# Designing a nanobody against a Thermofilum DUF3211 protein

Target, a DUF3211 domain-containing protein from Thermofilum sp.: MQNFRLANPEALVDIYRRVAQEAAPAKNVSRGGADLRKLDEAGSNLELVITYVYKPGRFAKEKTVVAVVPVKRAENGVFVGEVGATVIRVLSMKKGNLEEEWSGSLEEAKAQLPEVVGAFEADMEALTKTLSKRS

Starting binder, a 113-residue nanobody (VHH): QVQLQESGGGLVQPGGSLRLSCAASGTSSRLFLAGWYRQAPGKERELVASILGNGNTNYAESVEGRFTISRDNVKNTLYLQMNSLKPEDTAMYYCRDYLSKSWGQGTQVTVSS

Folding the sequences together gives this model.
């Protein structure tokens, strides 16, 4: 899984949104939005947070799937999105409560949530391609 | 870390209305995936309403049609508009940010004649 790079992380969510509009996800997956989180005051450690709504089958409850992509400032000042280090978190309704039912690596999630991971990988591939053209 | 502060609770008569607010502060992104919970004395905390990043909402059956969750991303504030209040709605109401797993301190809502 290739990393993406950009100089100005403030543009990242807007660029993701444009890229995501160009591709339809799987029929049982829809996109739930994106956000960029700042983890420290220096702005060196960020997270790109992407949500999907996933229905695994006709009789299965809908799930909110959150992909958390680390985005870190490198020594040269460019921000690097570490796509392979993505953590997948799954929220679902349990006994009337919305709770995190599962979290894991991207690789672990591929076995459990193949349609969502496929959509995420396609989104990241498109994002990476778009950002490489903006040099 | 995200810090959450609820407000807007109080004493109200049955059939009345209240609007709860939850203000988020901190260095993390805020209230992207969030919800309102409540806990009545002697009962477990339960989800009242949630809102997703795309704006989609979910409500407990007991409050659907009476309560409305909303979010102001500029003010980093989550709201719960509560209409047609019943004594059964009496509880401590809590805000939650799902990404940080943070809770607010709670605001008391009491519905009594």
């Amino acid at each position: 899984m290739q990393n993406f790079r950009l100089a100005n992380p403030e543009a990242l969510v807007d660029i993701y949104r444009r890229v995501a509009q160009e591709a339809a996800p799987a029929k049982n997956v829809s996109r739930g939005g994106a956000d960029l989180r700042k983890l420290d005051e220096a702005g060196s450690n960020l997270e790109l947070v992407i949500t999907y709504v996933y229905k695994p089958g006709r009789f299965a409850k809908e799930k909110t799937v959150v992909a958390v992509v680390p985005v870190k400032r490198a020594e040269n000042g460019v921000f690097v999105g570490e796509v392979g280090a993505t953590v997948i978190r799954v929220l679902s309704m349990k006994k009337g409560n919305l709770e995190e039912e599962w979290s894991g690596s991207l690789e672990e999630a591929k076995a459990q949530l193949p349609e969502v991971v496929g959509a995420f990988e396609a989104d990241m591939e498109a994002l990476t391609k778009t950002l490489s053209k903006r040099s | 870390q995200v810090q959450l502060q609820e407000s807007g609770g109080g004493l109200v008569q049955p059939g009345g209305s209240l609007r709860l607010s939850c203000a988020a502060s901190g260095t993390s992104s805020r209230l992207f995936l969030a919800g309102w919970y409540r806990q009545a004395p002697g009962k477990e905390r339960e989800l009242v309403a949630s809102i997703l990043g795309n704006g989609n909402t979910n409500y407990a059956e007991s409050v659907e049609g009476r309560f409305t969750i909303s979010r102001d991303n500029v003010k980093n504030t989550l709201y719960l508009q509560m209409n047609s209040l019943k004594p059964e709605d009496t509880a401590m109401y809590y805000c939650r940010d799902y990404l940080s797993k943070s809770w607010g301190q709670g605001t008391q809502v009491t519905v009594s004649s």

Numbering is sequential along each chain, not by antibody convention. The site lies mostly on target strands, including G32 to K38, V49, T51, V66, R89, L91, M93, N97, L98 and E100, bordered by loops and the helical R17. The binder meets it with all three CDR loops and framework residues Y37 and L47.

All structures and binding effects described here are computed predictions, not laboratory measurements. Each variant is compared with the baseline, the best design up to that point.

## 1. Y98L

Y98L reduces predicted binding. The binder's CDR3 tyrosine rests against target L91 and L98, whereas leucine only grazes target R89 and L98. Binder K101 also loses its salt bridge to target E100, although new backbone hydrogen bonds form elsewhere. The smaller side chain probably covers this hydrophobic patch less well.

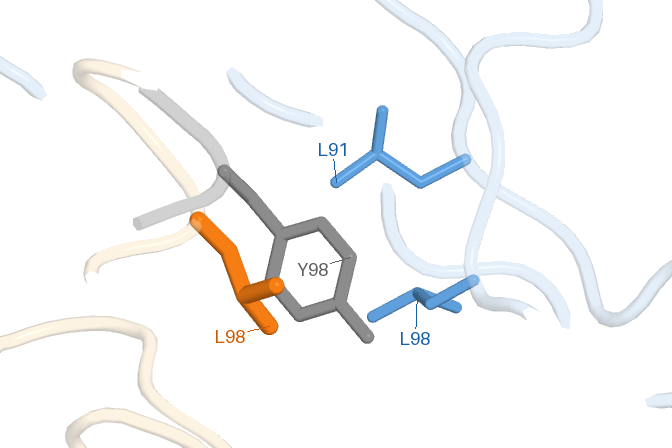
Y98L beside target L91 and L98, with the old side chain in gray, the new one in orange and target residues in blue. Here and below, any dashes link polar atoms that lie close in one sampled model; the description keeps to bonds found in a majority of the models.

## 2. S50L + G53L

With S50L + G53L, predicted affinity decreases. Both CDR2 positions previously made only glancing contact. Binder L50 now leans on target L98 and binder L53 on target G33, A34 and D35, but the salt bridge from binder K101 to target E100 disappears. The added bulk may shift the binder, though neither replacement can be blamed individually.

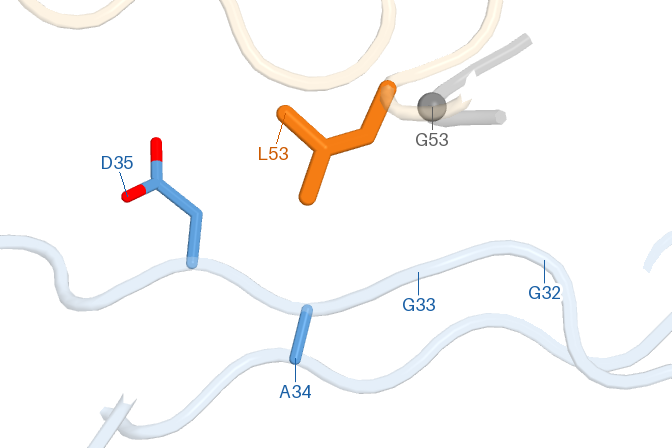
G53L with target G32, G33, A34 and D35.

## 3. L99I

L99I is predicted to be beneficial and enters the baseline. At this CDR3 position, both residues lie against target R37 and V49 and hydrogen-bond through their backbone to target R89. The contacts therefore do not explain the gain. One possibility is that β-branched isoleucine favors an extended backbone suited to the target's strands.

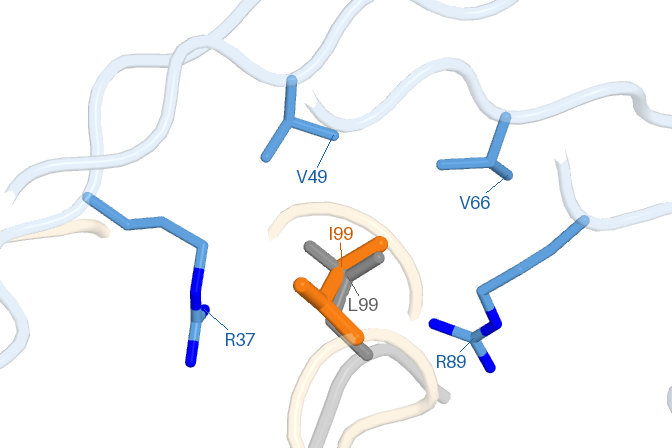
L99I among target R37, V49, V66 and R89.

## 4. G53N

The predicted effect of G53N is negative. Where the CDR2 glycine merely brushes target G32, asparagine contacts and hydrogen-bonds to both target T51 and the G32 backbone. However, neighboring binder N54 loses its packing and backbone pairing with G32. Both variants that enlarge position 53 fare worse, suggesting that glycine's small size or flexibility suits this loop.

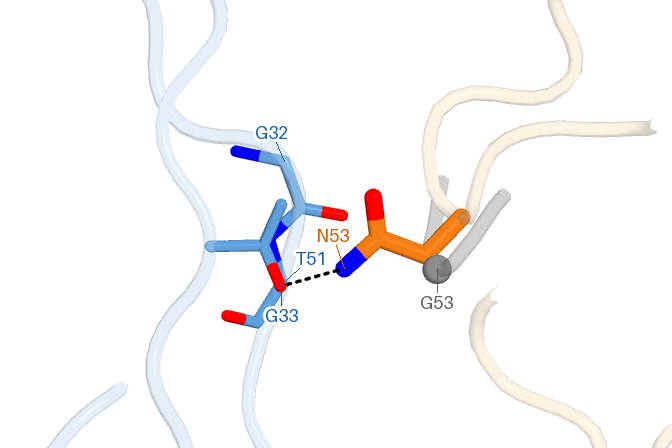
G53N next to target G32, G33 and T51.

## 5. L52A + N54H

Predicted binding is reduced by L52A + N54H, both in CDR2. Alanine gives up the leucine's light contact with target T64 and L98. Histidine still touches target G32 and hydrogen-bonds to its backbone, but the asparagine's backbone-to-backbone pairing is gone. Either loss could contribute.

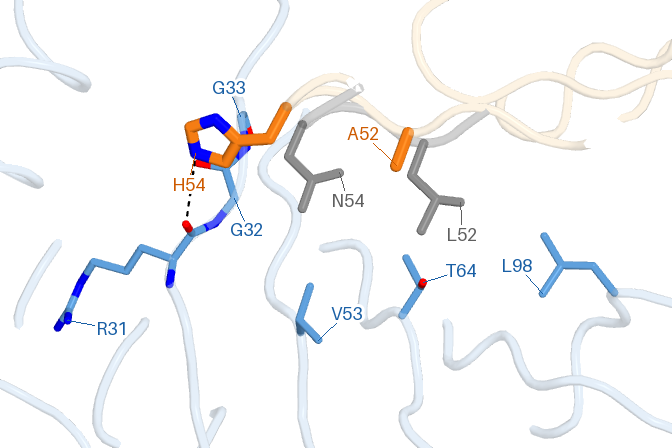
L52A + N54H with target G32, G33, T64, L98 and nearby residues.

## 6. K101R

K101R increases predicted affinity and joins L99I in the baseline. Like lysine, this CDR3 arginine forms a salt bridge with target E100 while sitting near the positively charged target R89. It also packs against R89. Flat guanidinium groups can stack despite their like charges, which may account for the improvement.

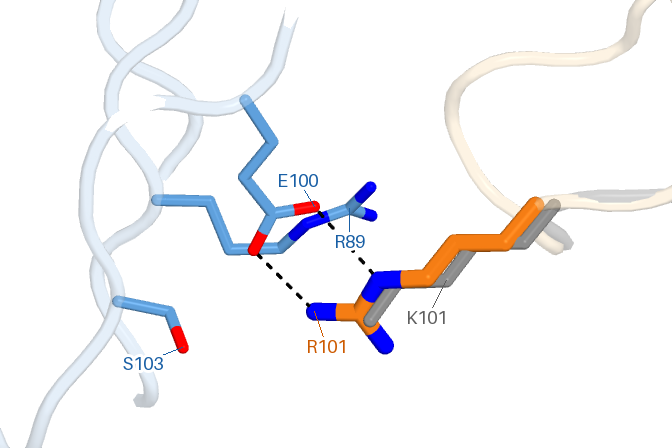
K101R near target R89, E100 and S103.

## 7. F32P + I99Q

F32P + I99Q is predicted to be strongly deleterious, and the model cannot place the binder reliably. In the baseline, binder F32 in CDR1 covers target G33, A34, D35, V49 and T51, while binder I99 meets target R37 and V49. Proline removes the aromatic ring and constrains the backbone, and glutamine makes a hydrophobic position polar. Their separate costs are unknown.

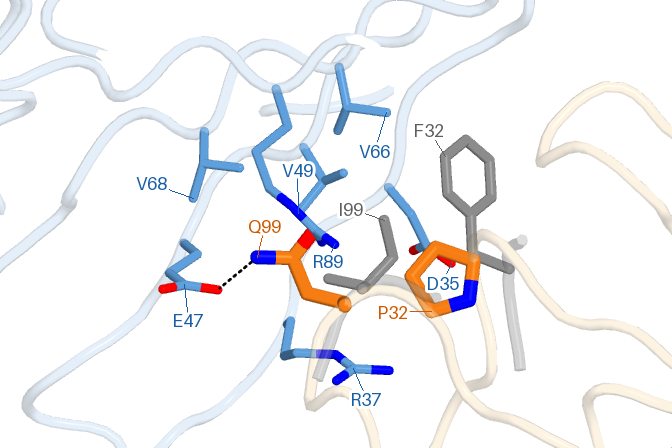
F32P + I99Q with target D35, R37, V49, V66, R89 and nearby residues.

## 8. Y98I

Predicted affinity decreases with Y98I. Isoleucine keeps the backbone hydrogen bond that the baseline's CDR3 tyrosine makes to target R89, but no longer packs against target L91 and L98. New framework hydrogen bonds to target G96 and N97 apparently do not compensate. As with leucine, a compact aliphatic side chain seems a poor substitute for the ring.

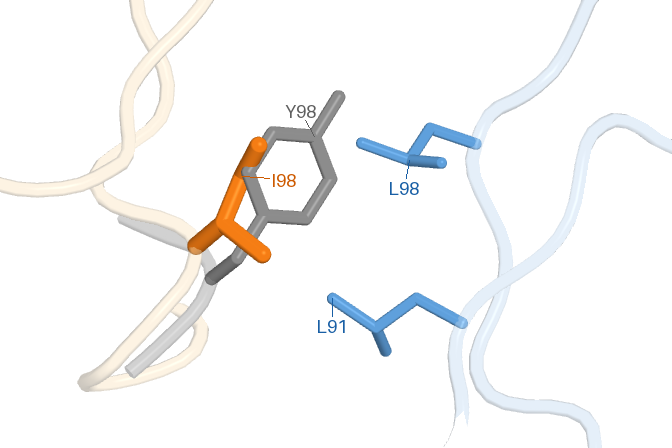
Y98I beside target L91 and L98.

## 9. T27Q + S100R

T27Q + S100R sharply reduces predicted binding. In CDR1, position 27 exchanges contact with target L39 and D40 for contact with target E41. In CDR3, a serine that scarcely reaches target R37 becomes an arginine pressed against it. Repulsion is plausible, since this arginine, unlike binder R101, has no salt bridge to offset it, but the CDR1 change could also matter.

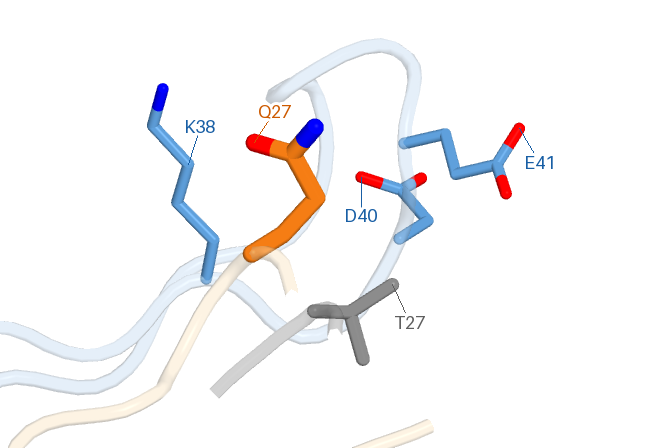
T27Q near target K38, D40 and E41, with the old binder laid onto the new pose.

## 10. Y98F + I99F

The predicted effect of Y98F + I99F is strongly negative, with no dependable binding mode to inspect. The original CDR3 pair hydrogen-bonds through its backbone to target R89 and packs against target L91, L98, R37 and V49. A ring at position 99 may be too bulky, or the hydroxyl at position 98 may matter. This variant cannot distinguish the two.

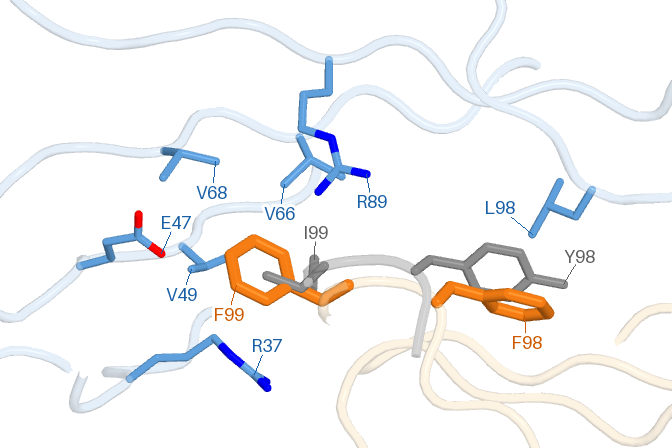
Y98F + I99F with target R37, V49, R89, L98 and nearby residues.

## 11. F32W

F32W lowers predicted affinity. Tryptophan in CDR1 retains the phenylalanine's contacts with target G33, A34 and D35 but loses target V49 and T51. Binder N54 also stops packing against target G32. The larger indole probably cannot settle into the same space.

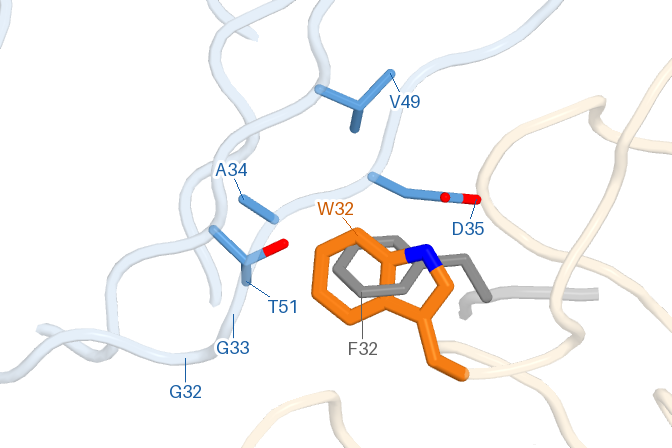
F32W with target G32 to D35, V49 and T51.

## 12. R30K

R30K leaves predicted binding essentially unchanged, so the baseline keeps arginine. Either CDR1 side chain lies against target D35 and forms a salt bridge with it. Hydrogen bonds rearrange elsewhere, notably between the binder framework and target N97 and L98, without evident net effect. Either positive residue appears to serve here.

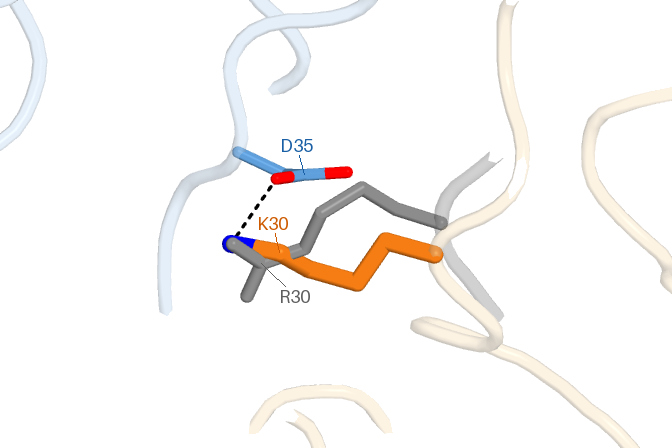
R30K beside target D35.

## 13. Y98M

Y98M is predicted to be deleterious. Methionine preserves the CDR3 tyrosine's backbone bond to target R89 and its packing against target L91 and L98, so these contacts do not explain the result. Binder L33 loses target L91, but that also happens in the neutral R30K variant. Since leucine, isoleucine and methionine all fall short, tyrosine's rigid ring or its hydroxyl may be what counts.

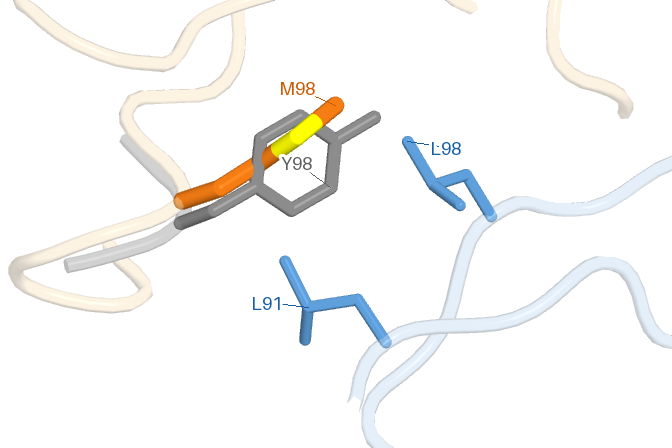
Y98M beside target L91 and L98.

## 14. F32Y

With F32Y, predicted binding is reduced. Tyrosine keeps all the packing of the CDR1 phenylalanine and adds hydrogen bonds to target T51 and the backbone of target G32, G33 and A34. The contacts alone do not account for the decline. Burying a hydroxyl may cost more than these bonds repay. Taken with F32W, this suggests a space closely matched to phenylalanine.

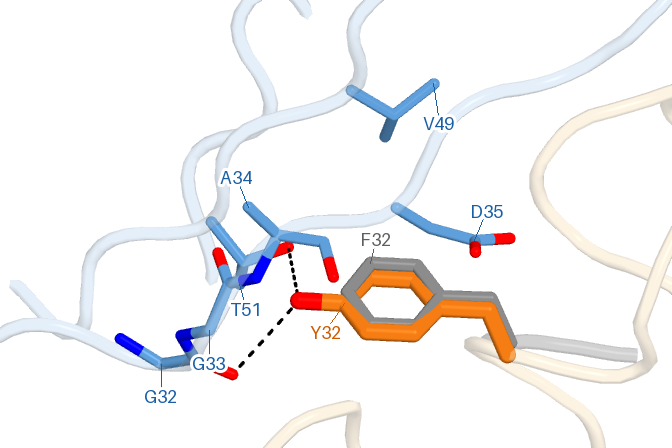
F32Y with target G32 to D35, V49 and T51.

## 15. S28G + N54E

S28G + N54E improves predicted binding, and both replacements enter the baseline. In CDR1, glycine keeps the serine's backbone pairing with target K38 and adds a backbone hydrogen bond to target R37. In CDR2, glutamate keeps the pairing with target G32, shifts its packing to G33, hydrogen-bonds to the A34 backbone and forms a salt bridge with target R17.

Elsewhere, binder L33 trades target L91 for T51 and V66, binder R30 gains target R37, and binder I99 loses target V49. Charge complementarity and a more flexible CDR1 may both help, but neither replacement is tested alone.

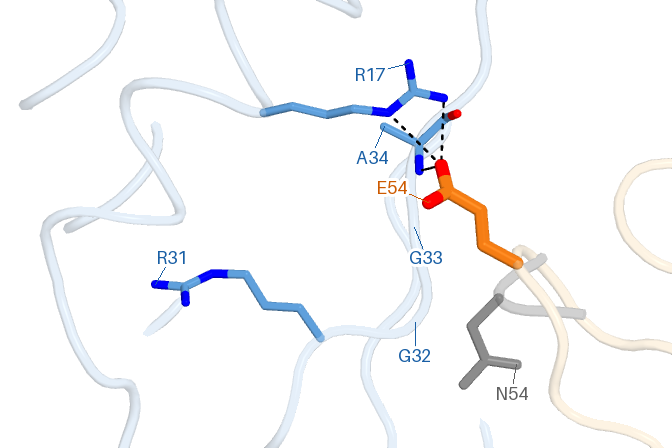
N54E with target R17 and R31 to A34.

## The final design

The best design carries S28G + N54E + L99I + K101R. Its predicted binding is greatly improved over the start, and its interface is modelled with confidence.

Final sequence: QVQLQESGGGLVQPGGSLRLSCAASGTGSRLFLAGWYRQAPGKERELVASILGEGNTNYAESVEGRFTISRDNVKNTLYLQMNSLKPEDTAMYYCRDYISRSWGQGTQVTVSS

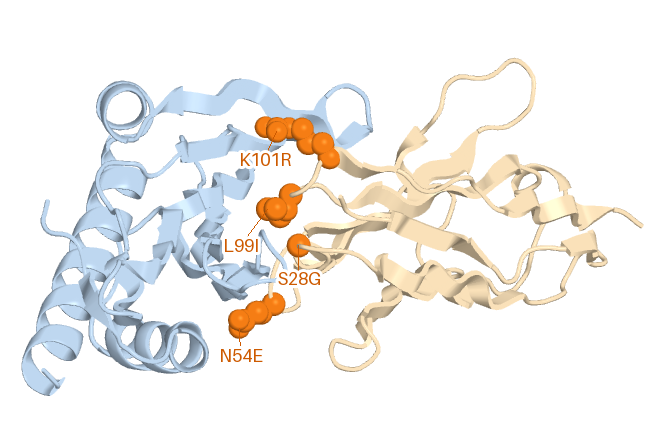
The final complex, with the target in pale blue, the binder in pale orange and side chains that differ from the start as orange spheres.

## What this target wants from a binder

The predictions favor closely fitted side chains on the target's strands: phenylalanine at binder position 32 over target G33 to D35, V49 and T51, tyrosine at 98 against target L91 and L98, and isoleucine at 99 beside target R37.

Around these, they favor complementary charges: arginine or lysine at binder position 30 for target D35, and arginine at 101 for target E100. Glutamate at 54, facing target R17, is favored together with glycine at 28. The best model also keeps backbone hydrogen bonds from binder 28 to target R37 and K38, from 54 to target G32, and from 98 and 99 to target R89.

The predictions disfavor larger rings at binder position 32, aliphatic side chains at 98 and enlargement of G53. Proline at 32, glutamine or phenylalanine at 99, and arginine at 100 are also suspect, though each appears only alongside another replacement. Extra contacts alone do not ensure better predicted binding.